The target was L-dopachrome isomerase from a land plant (Embryophyta), with the sequence: MPTLNLYTNVPVDTVVASDILKDATKAVAKIIGKPESYVMILLNGSVPIAFAGTEAPAAYGELISIGGLGPSVNGKLSSTIAEILETKLSIDCSRFYIKFYDVQRSFFGFNGSTF

The starting binder was a nanobody, with the sequence: QVQLQESGGGLVAAGGSLRLSCAASGNNFIFAVMGWYRQAPGKERELVASIDIFGKTNYADSVKGRFTISRDNAKNTVYLAMASLKPEDTAVYYCAAIEPEDITNDPDNESAYDYWGQGTQVTVSS

Structure prediction before any mutation:
Amino acid sequence: MPTLNLYTNVPVDTVVASDILKDATKAVAKIIGKPESYVMILLNGSVPIAFAGTEAPAAYGELISIGGLGPSVNGKLSSTIAEILETKLSIDCSRFYIKFYDVQRSFFGFNGSTF
Amino acid sequence: QVQLQESGGGLVAAGGSLRLSCAASGNNFIFAVMGWYRQAPGKERELVASIDIFGKTNYADSVKGRFTISRDNAKNTVYLAMASLKPEDTAVYYCAAIEPEDITNDPDNESAYDYWGQGTQVTVSS
Repeated sequence: MPTLNLYTNVPVDTVVASDILKDATKAVAKIIGKPESYVMILLNGSVPIAFAGTEAPAAYGELISIGGLGPSVNGKLSSTIAEILETKLSIDCSRFYIKFYDVQRSFFGFNGSTF
Repeated sequence: QVQLQESGGGLVAAGGSLRLSCAASGNNFIFAVMGWYRQAPGKERELVASIDIFGKTNYADSVKGRFTISRDNAKNTVYLAMASLKPEDTAVYYCAAIEPEDITNDPDNESAYDYWGQGTQVTVSS
């Protein structure tokens, strides 16, 4: 159920996208301490983004989880996801925002119901 | 007040078959993992089988090929089909479950389970 939604103004080809999805899945699962089979990663390339008034490479992320978040975990998630984006897409870590959402199971739908 | 209730235990001859069921009540959510543990006299409680909400299974080596775990997510019910039963399968069998919040990288760790049934006796005679 950990869900990472990423947006960037950088175009992302299929091969690079697959590599990012794989690396992000492993990192999110490991850092949060939940199985990879519960992780969903969305990657949205070529989205118009302005940050500090410029359209230079940038990204925005949202990470939703039913528990497993906190100051230490969030810091590690932020730095690790920033490193993936910098390595794979050449996005400076100073041009990346990520927001964390700790949600109750009743606010997360799955299989025609909630968790 | 989540409750797990096992049924289907009993006495069976070696080589026989038995089907255990475990029904959850008192919850409106889907468990992340449901599983079966067993405890033989004088032994520590051990994992027999587990199944997650995606149908991924894990089995103890001693039961692979003989036991099959399944679940009905709509009913929050887990089943254990036991075949080719041996006297060493004699134990109290416990149903257990993990809430979505508590799922970890090691869902087969006994301490990860939030709810436990009262147990049902399975006795395999020679």

Both chains were numbered sequentially, without an antibody numbering scheme. The target site comprised helical S37 and Y38 and the loop residues M1, G33 to P35, I66, Q104, R105, F110, N111 and S113 to F115. All structures and binding effects, however plausible, were computed rather than measured. Each candidate was built on the best design so far, the incumbent, and replaced it only if predicted to bind better.

The substitutions F29M, A32M, F54D and N105E were together expected to weaken binding. Neither the starting nanobody nor this candidate could be placed reliably on the target, so no contact explained the difference.

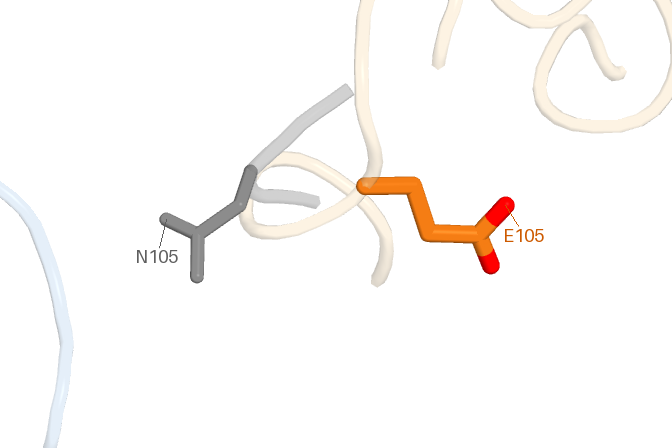
N105E is overlaid with the old side chain gray and the new orange; target residues, blue elsewhere, are too distant to appear. In every panel, a dashed line is a polar contact in that particular model; only those that persist from model to model count as bonds in the text.

For F54M with I103D, the verdict was likely worse binding. CDR2 lost an aromatic ring and CDR3 traded a hydrophobic side chain for a charge, but the binding mode remained undefined.

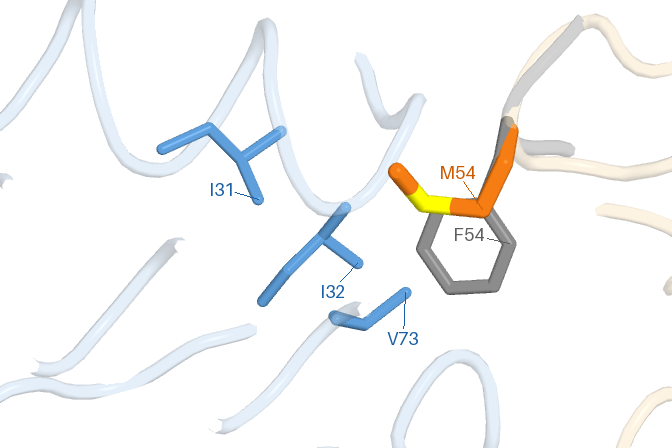
F54M is overlaid near target I31, I32 and V73.

Incorporating I30V and D52H was predicted to reduce affinity. With a shorter side chain in CDR1 and an imidazole replacing a carboxylate in CDR2, the nanobody still had no dependable position.

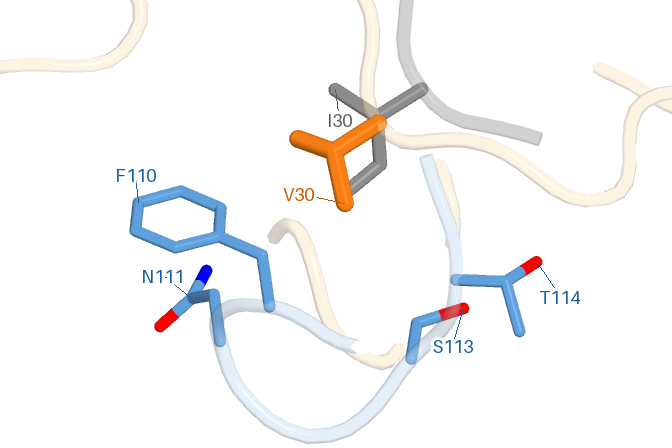
I30V is shown with target F110, N111, S113 and T114.

When I30H and A32V were modeled, the complex was stabilized, and both CDR1 substitutions were kept. A credible binding mode emerged, in which V32 lay against target Y38 and F115 and hydrogen-bonded to Y38 through its backbone, while H30 only grazed target S113 to F115. Valine's extra methyl groups plausibly filled space beside the aromatic rings, although neither change was tested alone.

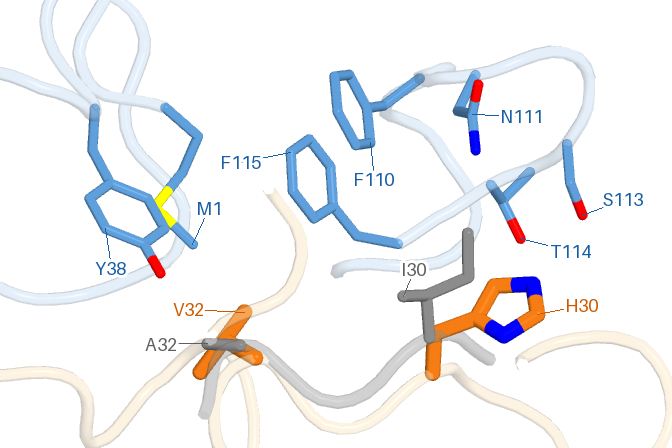
A32V and I30H are shown with target Y38 and S113 to F115.

Placed in the new incumbent, I53F and P100Y seemed strongly unfavorable to predicted binding. I53 had rested on target Y38 and F110, and P100 on target R105 and F115, but the candidate had no reliable placement. One or both added rings may have crowded the interface.

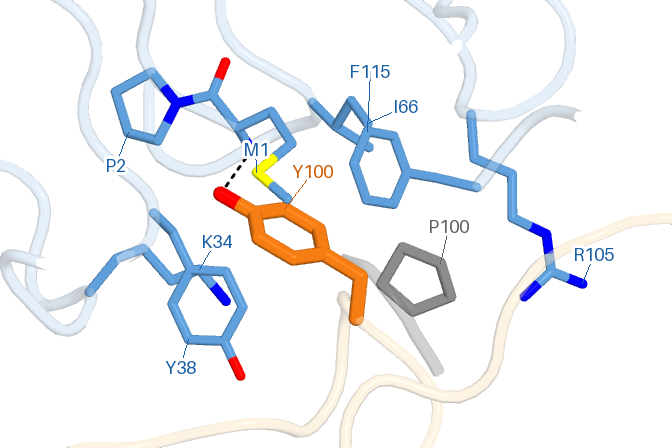
P100Y is shown with target I66, R105 and F115.

Versus the incumbent, a candidate with V32K, E99D, P100A and N105G was predicted to bind far worse. Its orientation became uncertain. Lysine put a charge where valine had met aromatic rings, and the shorter aspartate may have broken the salt bridge from E99 to target R105.

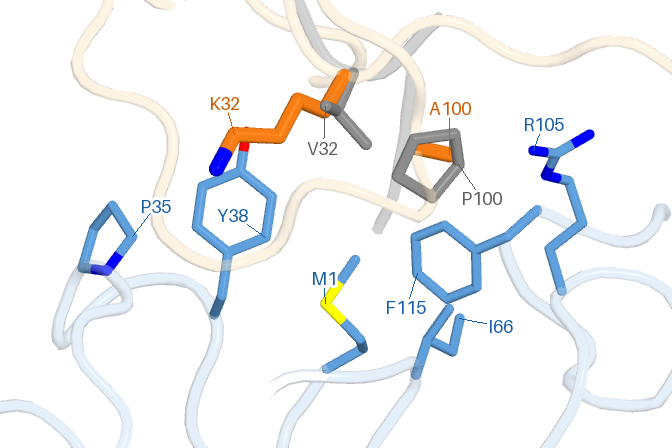
P100A and V32K are overlaid near target Y38, R105 and F115.

V32D with E99D was expected to weaken binding greatly. Again no dependable complex emerged. Both charges at binder position 32 had now fared poorly, suggesting that target Y38 and F115 needed a nonpolar partner, though E99D accompanied both.

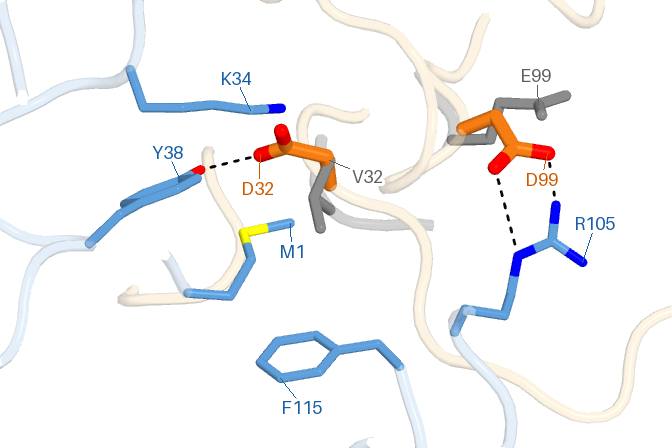
V32D and E99D are shown with target Y38, R105 and F115.

For P100A with I103L, the forecast was better binding, and the pair was carried forward. In CDR3, A100 retained target F115, exchanged R105 for I66 and made a backbone hydrogen bond to K34. L103 kept target P35 and Y38, gave up isoleucine's packing on M1 and K34, and also bonded to K34 through its backbone. Removing the proline ring and isoleucine's β-branch may have let the loop settle, outweighing the loss of a salt bridge between binder E101 and target R105.

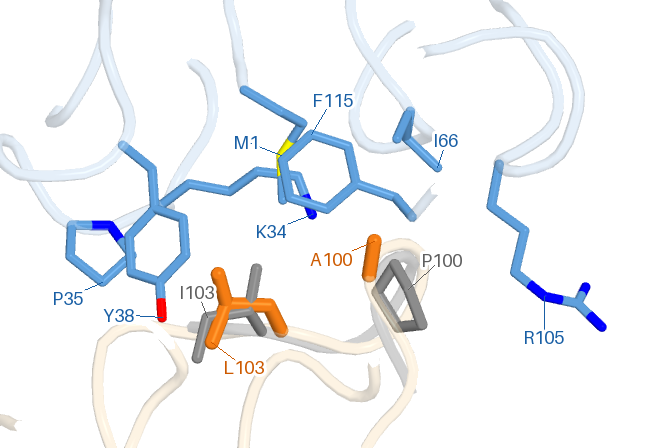
I103L and P100A are shown with target K34, P35, Y38, I66 and F115.

Introducing K56I and A100P lowered the computed affinity. Binder position 56 made no lasting contact in either form. With proline, packing on target R105 and the salt bridge from binder E101 returned, but positions 100 and 101 lost their backbone bonds to target K34, apparently a poor exchange.

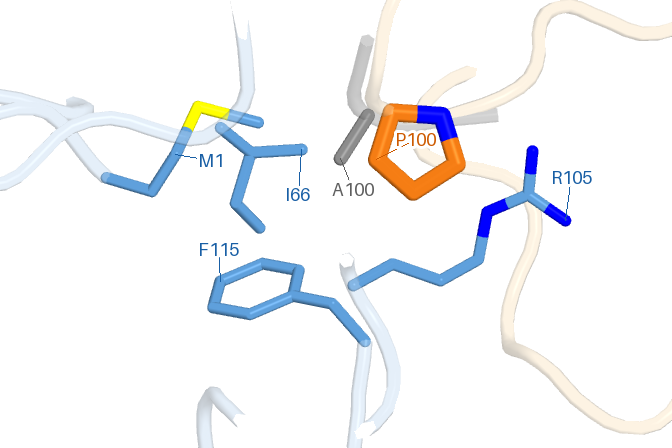
A100P is shown with target M1, I66, R105 and F115.

With F29Q, D52R, L103I and Y115F, the modeled complex was greatly destabilized. No trustworthy arrangement remained. Binder F29 had leaned on target R105 and F115, and D52 had hydrogen-bonded to target Y38, so losing that ring or inserting a long cation could each have contributed.

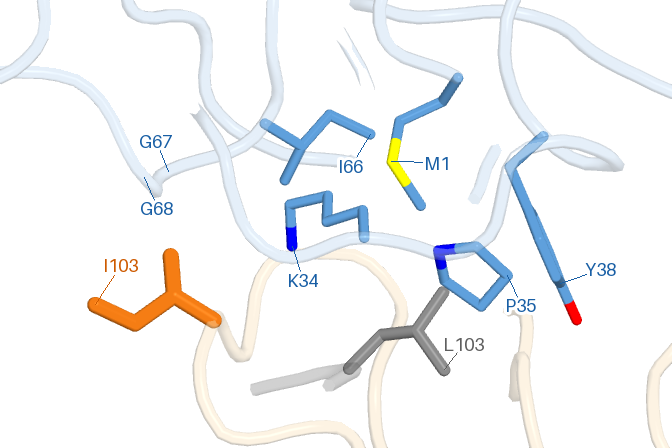
L103I is overlaid near target M1, K34, P35 and Y38.

Together, D52L, I53W, K56I and N105D appeared favorable to predicted binding, and all entered the incumbent. L52 gave up a hydrogen bond to target Y38 but packed against both P35 and Y38. W53 kept target Y38 and F110, reached N111 and bonded to Y38 through its backbone, while I56 merely brushed target S37. D105 added packing and a backbone-to-backbone bond with target G33 to its contact with K34. Broader nonpolar coverage by CDR2 may have compensated for the loss of backbone bonds from binder A100 and E101 to target K34.

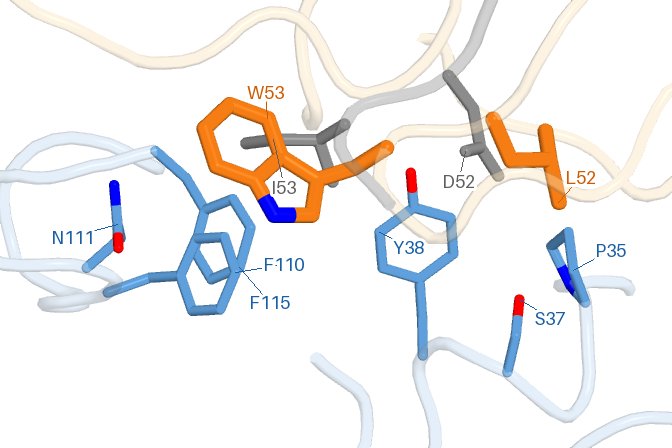
I53W and D52L are shown with target P35, Y38, F110 and N111.

Against this incumbent, A100P with D106E was predicted to bind worse. Neither acid at binder position 106 held a contact. The salt bridge from E101 to target R105 reappeared, but binder H30 lost its bond to target F110, its packing on S113 and its backbone pairing with T114, although another bond to T114 formed. The rigid proline may have shifted the whole binder.

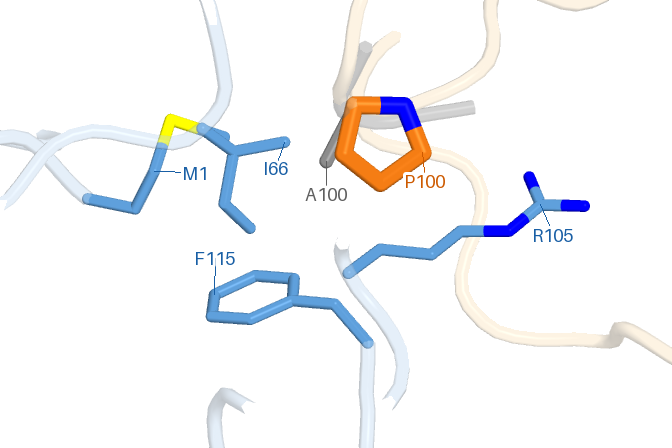
A100P is shown beside target I66, R105 and F115.

W53I, F54L, E101F and D105T were expected to weaken binding sharply. The candidate could not be positioned with confidence. It lacked both CDR2 aromatics that had covered target Y38 and F110, as well as the glutamate beside target R105, and their separate costs were unresolved.

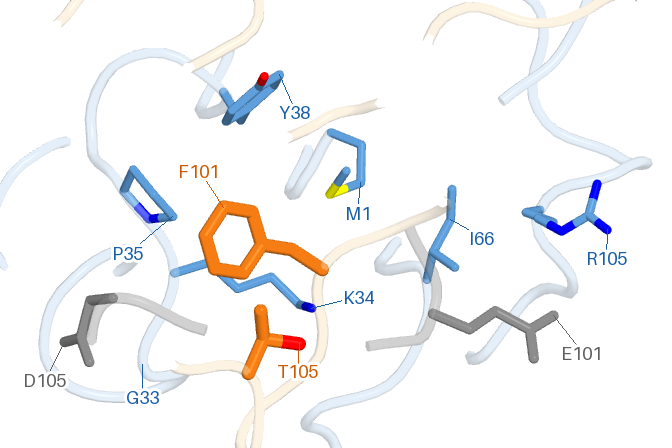
E101F and D105T are overlaid near target G33, K34, I66 and R105.

For L103I with Y115N, the prediction was much worse binding. I103 kept leucine's contacts and added packing on target K34, while N115 lost tyrosine's faint contact with target R105. Binder E99 also stopped packing on that arginine, and E101 lost its bond to the arginine's backbone. These modest changes did not readily explain so large a decline.

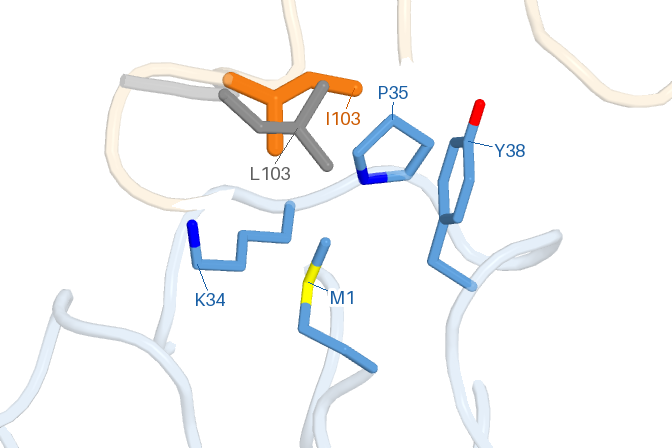
L103I is shown with target M1, K34, P35 and Y38.

Incorporating H30I, V32K, W53I and L103T was predicted to reduce affinity greatly. The binding mode became indeterminate. Binder V32, W53 and L103 had all surrounded target Y38, and charged or smaller replacements probably covered it poorly.

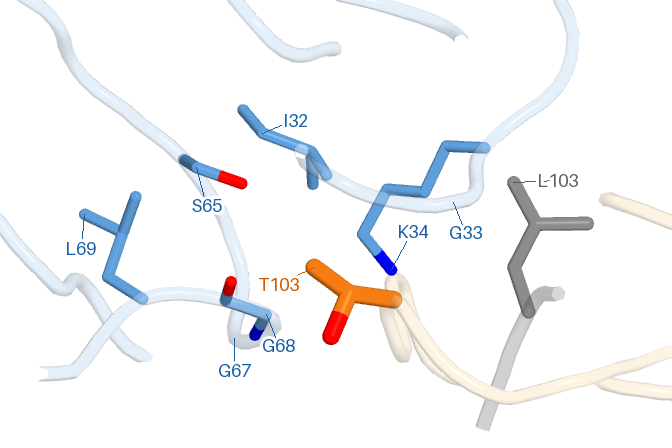
L103T is overlaid near target I32, G33 and K34.

When V32A and L52I were modeled, the complex was severely destabilized. Conservative as they were, these changes beside target Y38 left no convincing placement. The result fitted the earlier gain with valine, although β-branching at binder position 52, near target P35, might also have interfered.

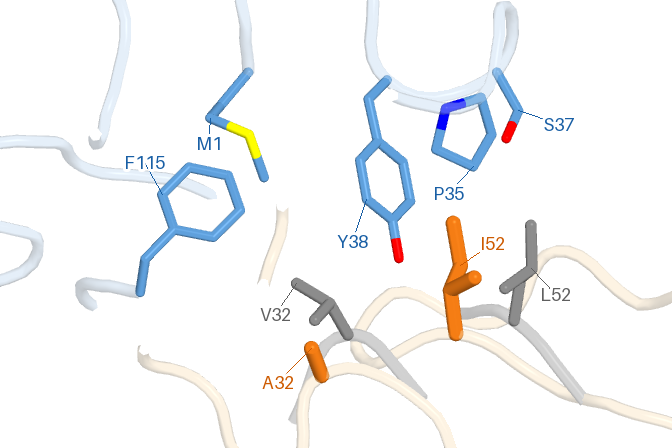
V32A and L52I are shown with target P35, Y38 and F115.

In the incumbent, F54I and A100V seemed highly unfavorable to computed binding. I54 met target S37, Y38 and F110 as phenylalanine had, and V100 added target M1 and R105 to alanine's contacts. However, binder N28 and H30 lost bonds to target S113 and F110, respectively, and binder F29 left target F115. Extra bulk at position 100 may have displaced CDR1.

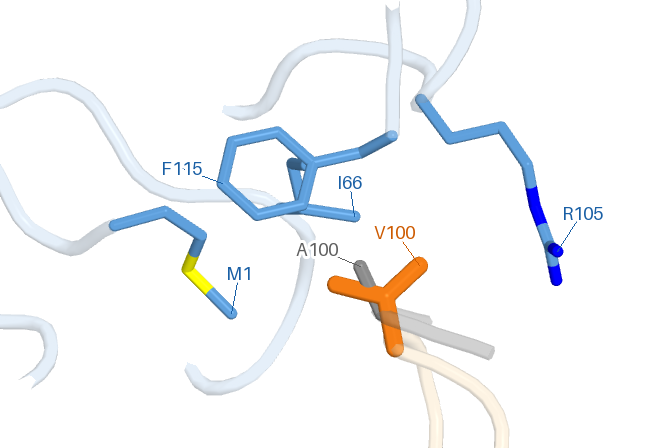
A100V is shown with target M1, I66, R105 and F115.

Compared with the incumbent, the combination of H30I, A100P, L103I and D105N was predicted to bind far worse. These reversions left no well-defined complex, even with V32 and W53 present. Isoleucine could not reproduce the H30 side-chain bond to the backbone of target F110, one possible cause among several.

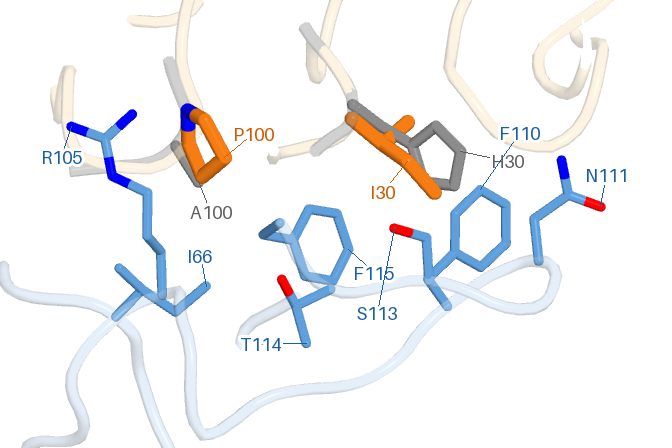
H30I and A100P are shown with target R105, F110, T114 and F115.

The best design carried I30H, A32V, D52L, I53W, K56I, P100A, I103L and N105D. It was predicted to bind far better than the start, with moderate confidence in its interface, and had the sequence: QVQLQESGGGLVAAGGSLRLSCAASGNNFHFVVMGWYRQAPGKERELVASILWFGITNYADSVKGRFTISRDNAKNTVYLAMASLKPEDTAVYYCAAIEAEDLTDDPDNESAYDYWGQGTQVTVSS

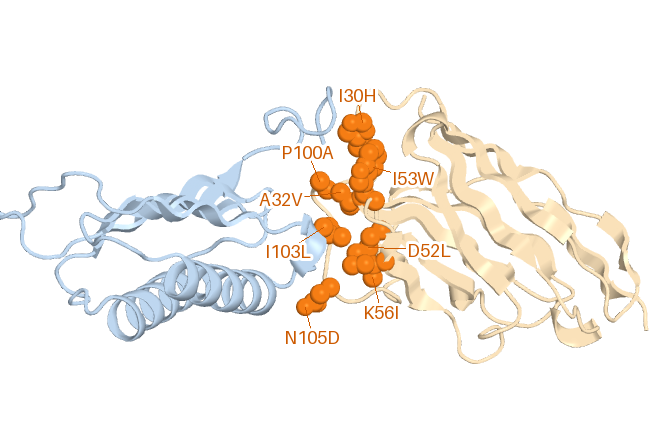
The final complex is shown with the target pale blue, the binder pale orange and substituted side chains as orange spheres.

Overall, the predictions favored nonpolar coverage of target Y38, F110 and F115, with valine at binder position 32, leucines at 52 and 103, aromatics at 29, 53 and 54, and a small alanine at 100. Around this core they favored H30 bonding to the backbone of target F110 and T114, E99 pairing with target R105, and backbone bonds from L103 and D105 to target K34 and G33. They disfavored charge or alanine at binder position 32, proline or bulkier residues at 100, and β-branching at 52, 54 and 103, and regaining the salt bridge from E101 never accompanied an improvement. Because substitutions always came in groups, each preference remained an inference.